# Designing a nanobody against a HicB family antitoxin

The site on this type II toxin-antitoxin system HicB family antitoxin, from a Rubrobacteraceae bacterium, poses a mixed chemical problem. Acidic side chains, a strand bearing a tryptophan and a largely nonpolar helical surface all share it, so a binder must bury hydrophobic groups without stranding polar ones.

Target sequence: MANYKYRVEIAYSEQDEGYIARVPELGCSAWGESVEEAAREVQDSIEAHLQALRKLGRPIPDPHVVTSA

Starting nanobody: QVQLVESGGGSVQAGGSLRLSCAASGRTAHISAMAWFRQAPGKERENVAVIYPSLNYTYYAESVKGRFTISRDNAKNTVYLQMNSLKPEDTAVYYCAAAKNFRGLTTGIDDFDYWGQGTQVTVSS

Predicted complex (target, then binder):
């Protein structure tokens, strides 16, 4: 099991009637009917997104990237 | 709940073109991929193309590469399939599909959670 250090933002979505976990550093997300479920689902989405980046030969973002310089 | 509605199917002579549309409505903000599948008489439903917006990446089945183009209008949650150089072998019911949470660059029927009713495409020789 990977322990990813990417930022995860969780908020309720009225349109989806549930919680969306977003990962700004990767651009992936996941839905769950609770905060706990969204957090679990997004870990799977992170792993799948990183595997997709590797398969496509694309760079893996550094989770500690400083965005203000 | 997500609803998918296909349009643009019909009959065309071999070598011709058709453009399919799929409009998604309802709880669409969590859709992670959209796809076109097709099912010809007597055959299993097969993937034709997938678009993965978070990766800005598209996948095509080998049988349609260079002839079909999948695209998306982000503002309207609509995906298109432009089908050029059509062959009789492309005759099938075409289905729009959508996946909820991202599970990878997967193309299987079981990887998609929402399905349209299908639209018939018939290509005559």
């Amino acid at each position: 099991m990977a322990n990813y250090k990417y930022r995860v933002e969780i908020a309720y979505s009225e349109q989806d009637e549930g919680y969306i976990a977003r990962v700004p550093e990767l651009g992936c997300s996941a839905w769950g009917e609770s905060v706990e479920e969204a957090a679990r689902e997004v870990q799977d989405s992170i792993e799948a997104h990183l595997q997709a980046l590797r398969k496509l030969g694309r760079p893996i973002p550094d989770p500690h990237v400083v965005t203000s310089a | 709940q997500v609803q998918l509605v296909e349009s643009g199917g019909g009959s065309v002579q071999a070598g011709g073109s058709l453009r399919l549309s799929c409009a998604a409505s309802g709880r669409t903000a969590h859709i992670s991929a959209m796809a076109w599948f097709r099912q010809a008489p007597g055959k299993e439903r097969e993937n034709v193309a997938v678009i993965y917006p978070s990766l800005n990446y598209t996948y095509y089945a080998e049988s349609v590469k260079g002839r079909f183009t999948i695209s998306r209008d982000n503002a309207k949650n609509t995906v298109y399939l432009q089908m050029n150089s059509l062959k009789p072998e492309d005759t099938a019911v075409y289905y729009c599909a959508a996946a909820k949470n991202f599970r990878g660059l997967t193309t299987g029927i079981d990887d998609f959670d929402y399905w349209g009713q299908g639209t018939q495409v018939t290509v005559s020789s």

All structures and binding effects here are model predictions, and experiments might show otherwise. Each variant is made from the best design so far, the incumbent, and compared with it. Residues belong to the nanobody unless marked as the target's, and numbering is sequential along each chain rather than by an antibody scheme.

## 1. R27Q, T28Y, A29R

In CDR1, R27 lies against target D16 and forms a salt bridge with target E17. T28 hydrogen-bonds to target Q15, and the A29 backbone to target D16. The variant is predicted to bind better and becomes the incumbent.

Q27, Y28 and R29 rest against target E17, W31 and Q15 respectively, and the backbone bond survives. H30 gains contacts with target I20, S29 and A30. This broader fit may outweigh the lost salt bridge, though no single mutation can be credited.

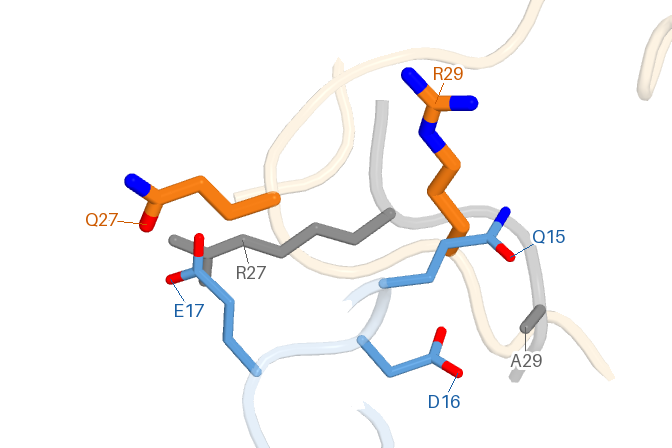
R27Q and A29R beside target Q15, D16 and E17, with old side chains gray, new ones orange and target residues blue. Dashes in these pictures mark polar contacts in a single prediction; only those that persist from model to model count as bonds in the text.

## 2. L105W

L105 in CDR3 sits against target A52 and L56 on the helix. With tryptophan, predicted binding is worse. The indole reaches the same partners, suggesting that its extra bulk fits this surface less comfortably.

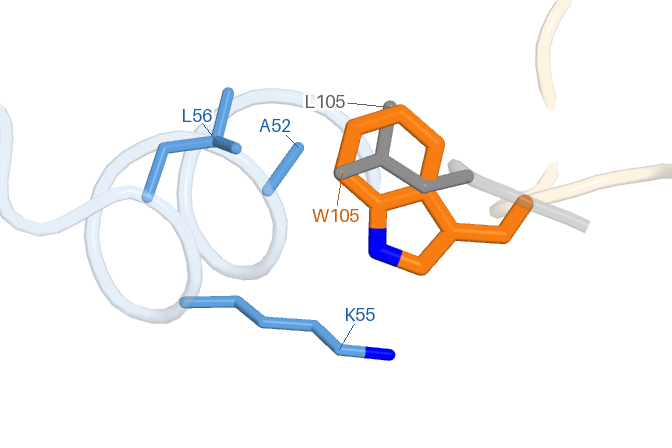
L105W with target A52, K55 and L56.

## 3. R29T, G104K, L105I

R29 contacts target Q15 and D16, G104 grazes target A48, and L105 covers target A52 and L56. This combination is predicted to bind far worse. T29 trades the target Q15 contact for another hydrogen bond to target D16, while K104 and I105 keep the same neighbors. These modest changes do not explain so large a loss.

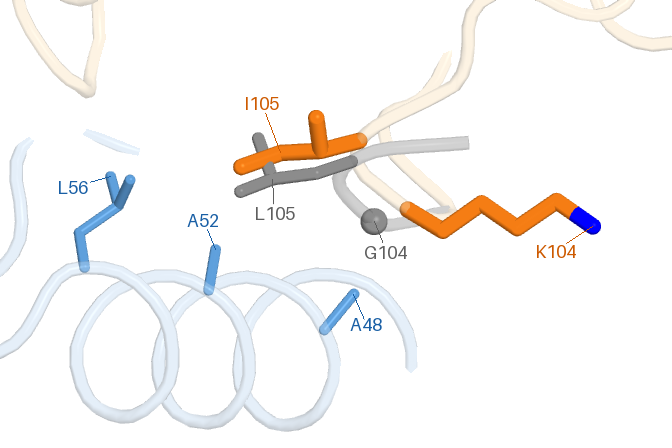
L105I and G104K with target A48, A52 and L56.

## 4. S54D, L55D, N101A

In CDR2, S54 skims target G27 and H49, while L55 lies against target H49 and L53. N101 touches target A30 and hydrogen-bonds to target E41 and the target W31 backbone. Predicted binding is far worse, and the nanobody cannot be placed reliably. Added carboxylates near nonpolar surface and removal of the N101 amide are both plausible causes.

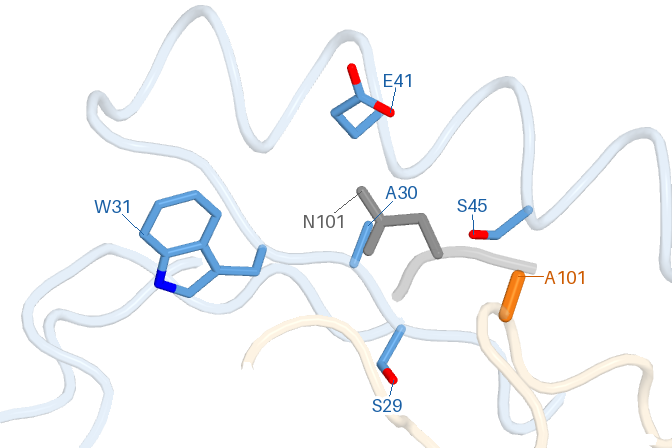
N101A with target S29, A30, W31, E41 and S45.

## 5. Y28N, N56F, Y57K

Y28 leans on target W31 and Y57 on target L56, while N56 only brushes target R58. The variant is predicted to bind far worse. No dependable binding geometry emerges, so lost aromatic packing is only a possible explanation.

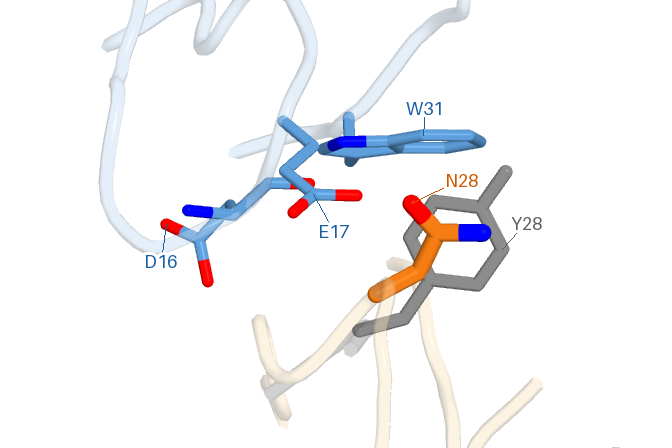
Y28N with target D16, E17 and W31.

## 6. Y28F, Y57H, G104A

The tyrosines meet target W31 and L56 respectively, and G104 lies just within reach of target A48. The prediction is for worse binding. F28 leaves target W31 and only grazes target D16, while H57 and A104 retain their partners. The CDR1 rearrangement may contribute, but its effect is not isolated.

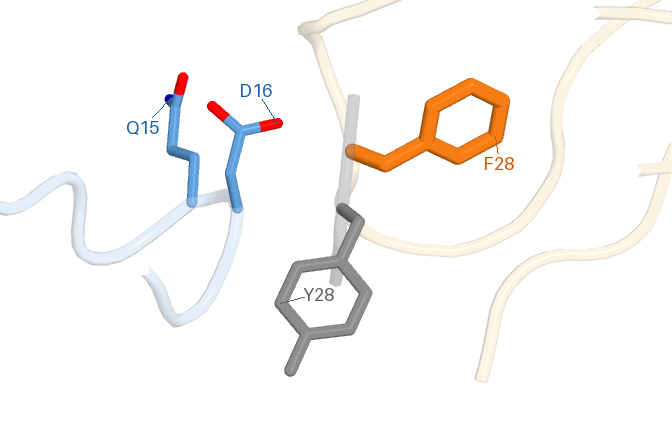
Y28F with target Q15 and D16, the incumbent overlaid on the variant's pose.

## 7. N56S, Y57N, N101R

N56 is near target R58, Y57 contacts target L56, and N101 engages target A30, W31 and E41. Together these mutations make predicted binding far worse. S56 and N57 keep their neighbors. R101 forms a salt bridge with target E41 but gives up the strand contacts, and F102 loses its backbone bond to target S45. A charge pair probably cannot replace that network.

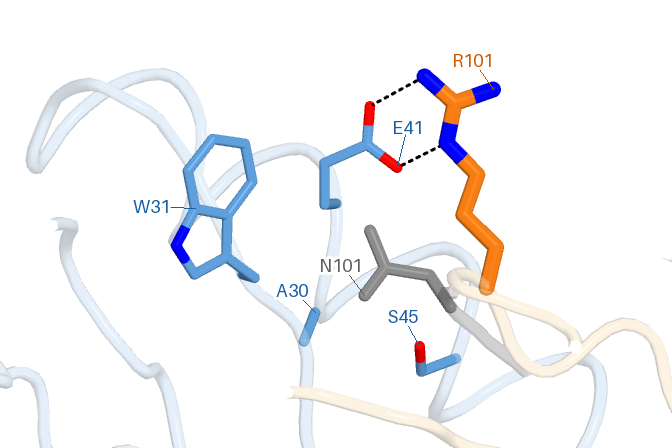
N101R with target A30, W31, E41 and S45.

## 8. N101T, F102L, R103Q

N101 bonds to the target strand, F102 covers target A48, H49 and A52, and R103 makes marginal contact with target A48. The variant is predicted to bind far worse, with no trustworthy placement. Disturbing strand and helix contacts together may leave CDR3 unanchored.

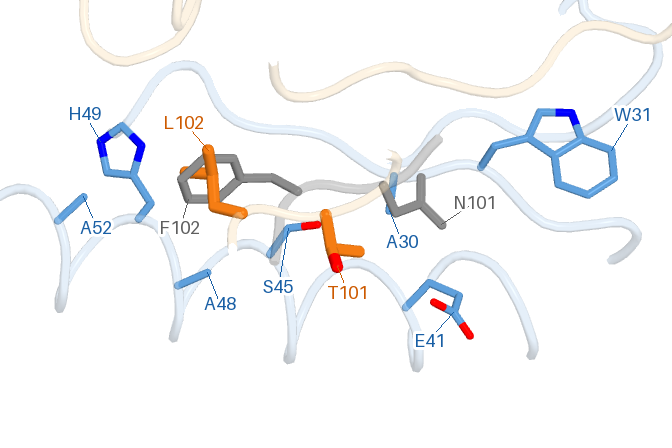
F102L and N101T with target A30, W31, E41, S45, A48, H49 and A52.

## 9. R29S, L55I, R103T

R29 rests on target Q15 and L55 on target H49 and L53, while R103 skims target A48. Modelled binding is worse. S29 adds a hydrogen bond to target D16, and I55 also reaches target A52 and L56. However, H30 loses target S29 and A30, and N101 loses target E41, which may cost more than the gains repay.

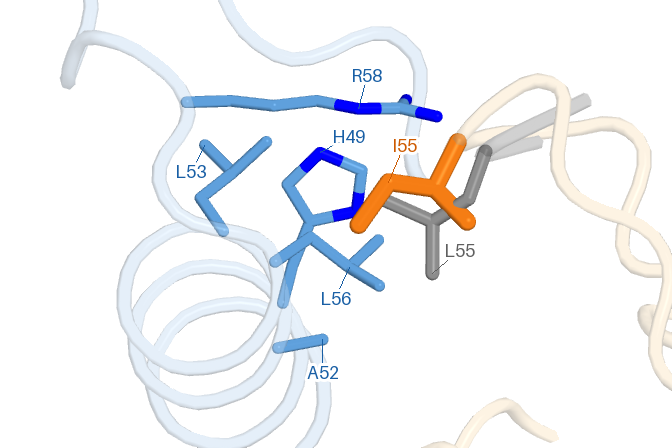
L55I with target H49, A52, L53, L56 and R58.

## 10. Y28I, L55S, L105Y

Y28 touches target W31, and both leucines lie along the target helix. This variant is predicted to bind far worse. The nanobody shifts, none of the new side chains holds a stable contact, and CDR1 rearranges its interactions. Loss of leucine packing is a likely contributor.

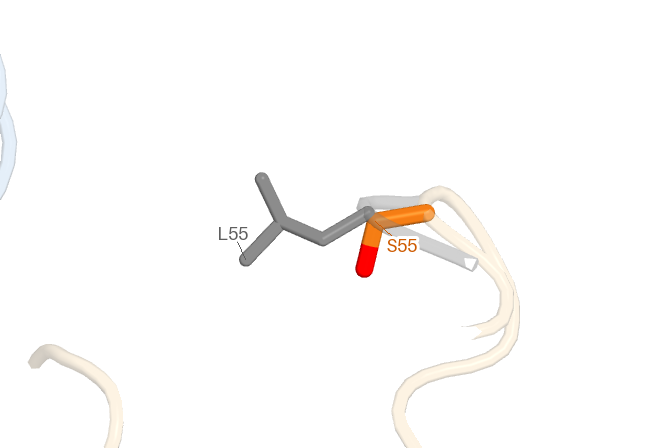
L55S, the incumbent overlaid on the variant's pose, with no target residue near enough to draw.

## 11. Y28A, A99R, K100R

Y28 and K100 both contact target W31, whereas A99 has no lasting partner on the target. The variant is predicted to bind better, and all three mutations are carried forward.

R100 keeps the tryptophan contact and adds a salt bridge to target D16, which the A28 backbone now also bonds to. R99 makes no stable target contact. Arginine's flat, charged end plausibly suits an aromatic ring beside an acid, although the gain belongs to the set. An aromatic residue at 28 is evidently dispensable here.

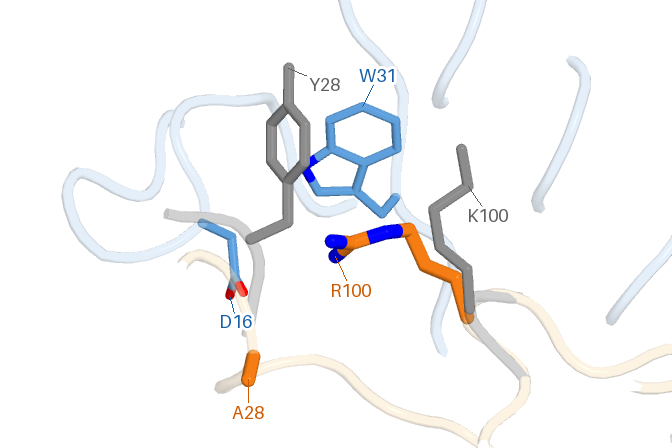
Y28A and K100R with target D16 and W31, the earlier binder overlaid on the variant's pose.

## 12. A28I, Y57K, L105T

The A28 backbone bonds to target D16, Y57 meets target L56, and L105 meets target A52 and L56. Binding is predicted to be far worse, and the complex has no reliable arrangement. Lysine and threonine may cover the nonpolar helix poorly, though I28 could also be responsible.

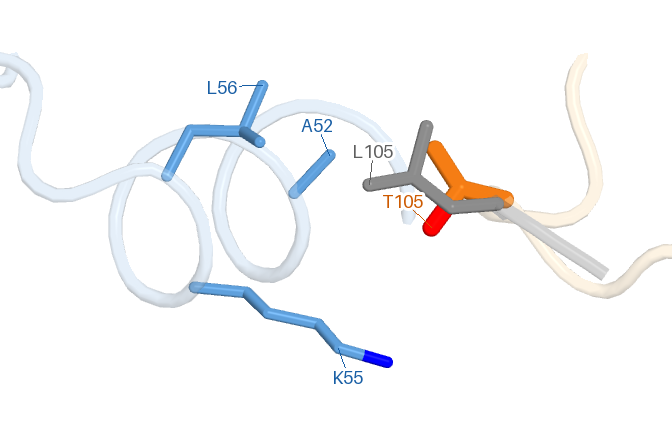
L105T with target A52, K55 and L56, the variant overlaid on the incumbent's pose.

## 13. Q27N

Q27 lies against target D16 and E17 and hydrogen-bonds to the latter. Predicted binding is essentially unchanged, so the incumbent stays. N27 keeps both neighbors and bonds to the target D16 backbone, while A28 loses its bond to that residue. The exchanges seem to cancel.

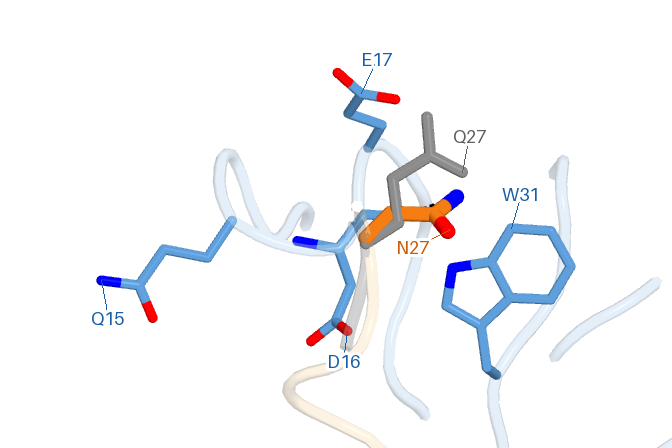
Q27N with target Q15, D16, E17 and W31.

## 14. S54G, R100F, G104T

S54 and G104 have only glancing contacts, while R100 engages target D16 and W31. The variant is predicted to bind far worse. G54 and T104 remain peripheral, F100 finds no stable partner, and A28 and R29 lose their backbone bonds to target D16. Removing the arginine may loosen CDR1 too, though changes in loop flexibility could contribute.

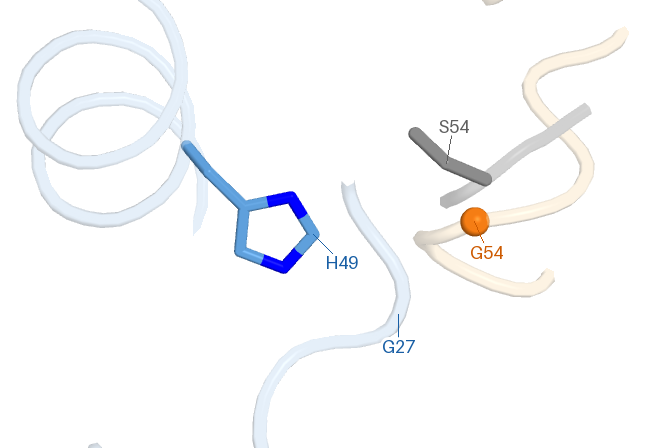
S54G with target G27 and H49.

## 15. N56Q, N101L, F102L

N56 brushes target R58, N101 bonds to target W31 and E41, and F102 sits on the target helix. Far worse binding is predicted, without a credible docked structure. Leucine can supply neither the amide's hydrogen bonds nor the ring's broad face, and either loss might matter.

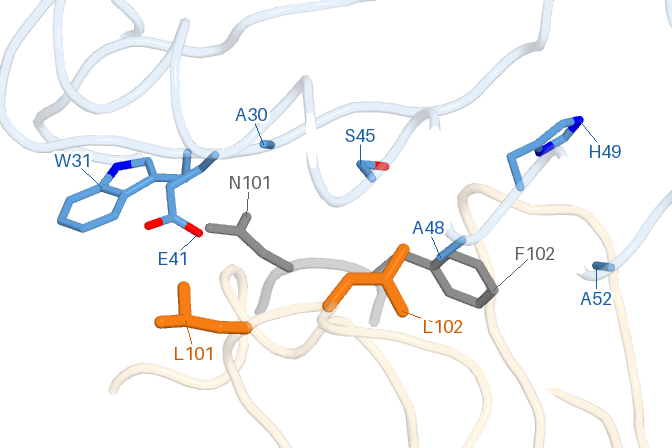
F102L and N101L with target A30, W31, E41, S45, A48, H49 and A52.

## 16. R100A

R100 pairs with target D16 and lies against target W31. Trimmed to alanine, the design is predicted to bind worse. Both interactions vanish, and H30 loses contacts with target D16, I20 and A30. This single mutation suggests that the arginine both holds the target and helps seat CDR1.

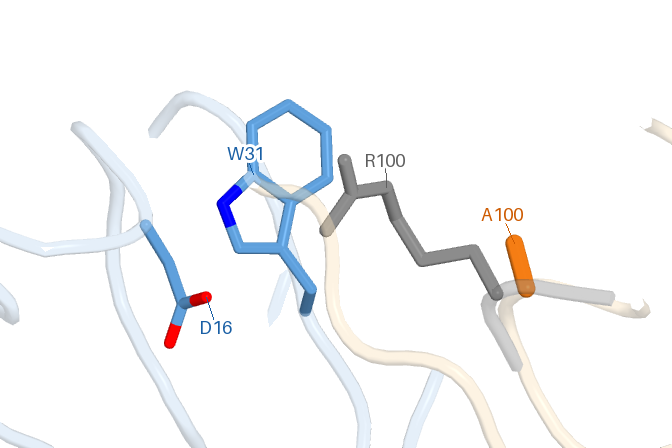
R100A with target D16 and W31.

## 17. L55D

L55 nestles among target H49, A52 and L53, with a backbone bond to target R58. Aspartate makes predicted binding far worse. D55 keeps the backbone bond and hydrogen-bonds to target H49, but the nonpolar packing is gone. The new bond probably cannot pay for that loss and for stripping water from a carboxylate.

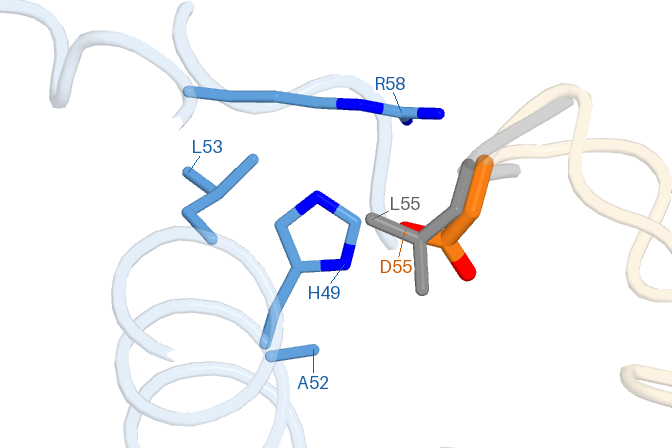
L55D with target H49, A52, L53 and R58.

## 18. A33N

A33 in CDR1 makes no persistent contact with the target. The variant is predicted to bind better and replaces the incumbent. N33 has no stable target partner either, so the contacts do not explain the gain.

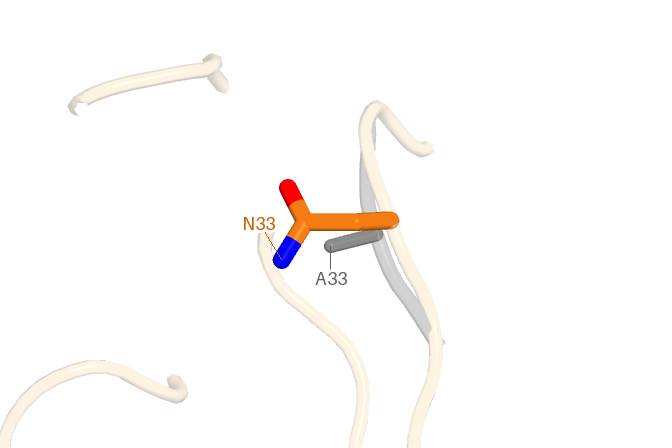
A33N, with no target residue near enough to draw.

## What this target wants from a binder

The best design is variant 18, which carries R27Q, T28A, A29R, A33N, A99R and K100R relative to the start. It is predicted to bind far better than the starting nanobody, and its interface is modelled with confidence.

Final sequence: QVQLVESGGGSVQAGGSLRLSCAASGQARHISNMAWFRQAPGKERENVAVIYPSLNYTYYAESVKGRFTISRDNAKNTVYLQMNSLKPEDTAVYYCAARRNFRGLTTGIDDFDYWGQGTQVTVSS

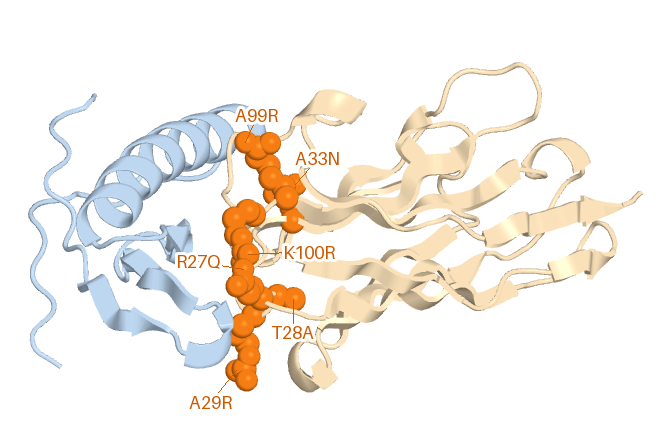
The final complex, with the target pale blue, the nanobody pale orange and side chains that differ from the start as orange spheres.

Along the target helix, the predictions favor nonpolar cover from L55, Y57, F102 and L105. Single mutations support leucine at 55 and 105, while the evidence for the aromatics comes from combined changes.

Around target D16 and W31, they favor arginine at 100, backbone hydrogen bonds from residues 28 to 30, and H30 against the target strands. Either glutamine or asparagine serves at 27. N101 supplies a compact amide linking the target W31 backbone and target E41, and R103 pairs with target E41 and D44. Asparagine is favored over alanine at 33 despite lacking a steady contact.

The changes to avoid, by these predictions, are an acid at 55, tryptophan at 105 and truncation at 100. Replacing Y57, N101 or F102 also looks risky, since every combination that does so is predicted to bind worse.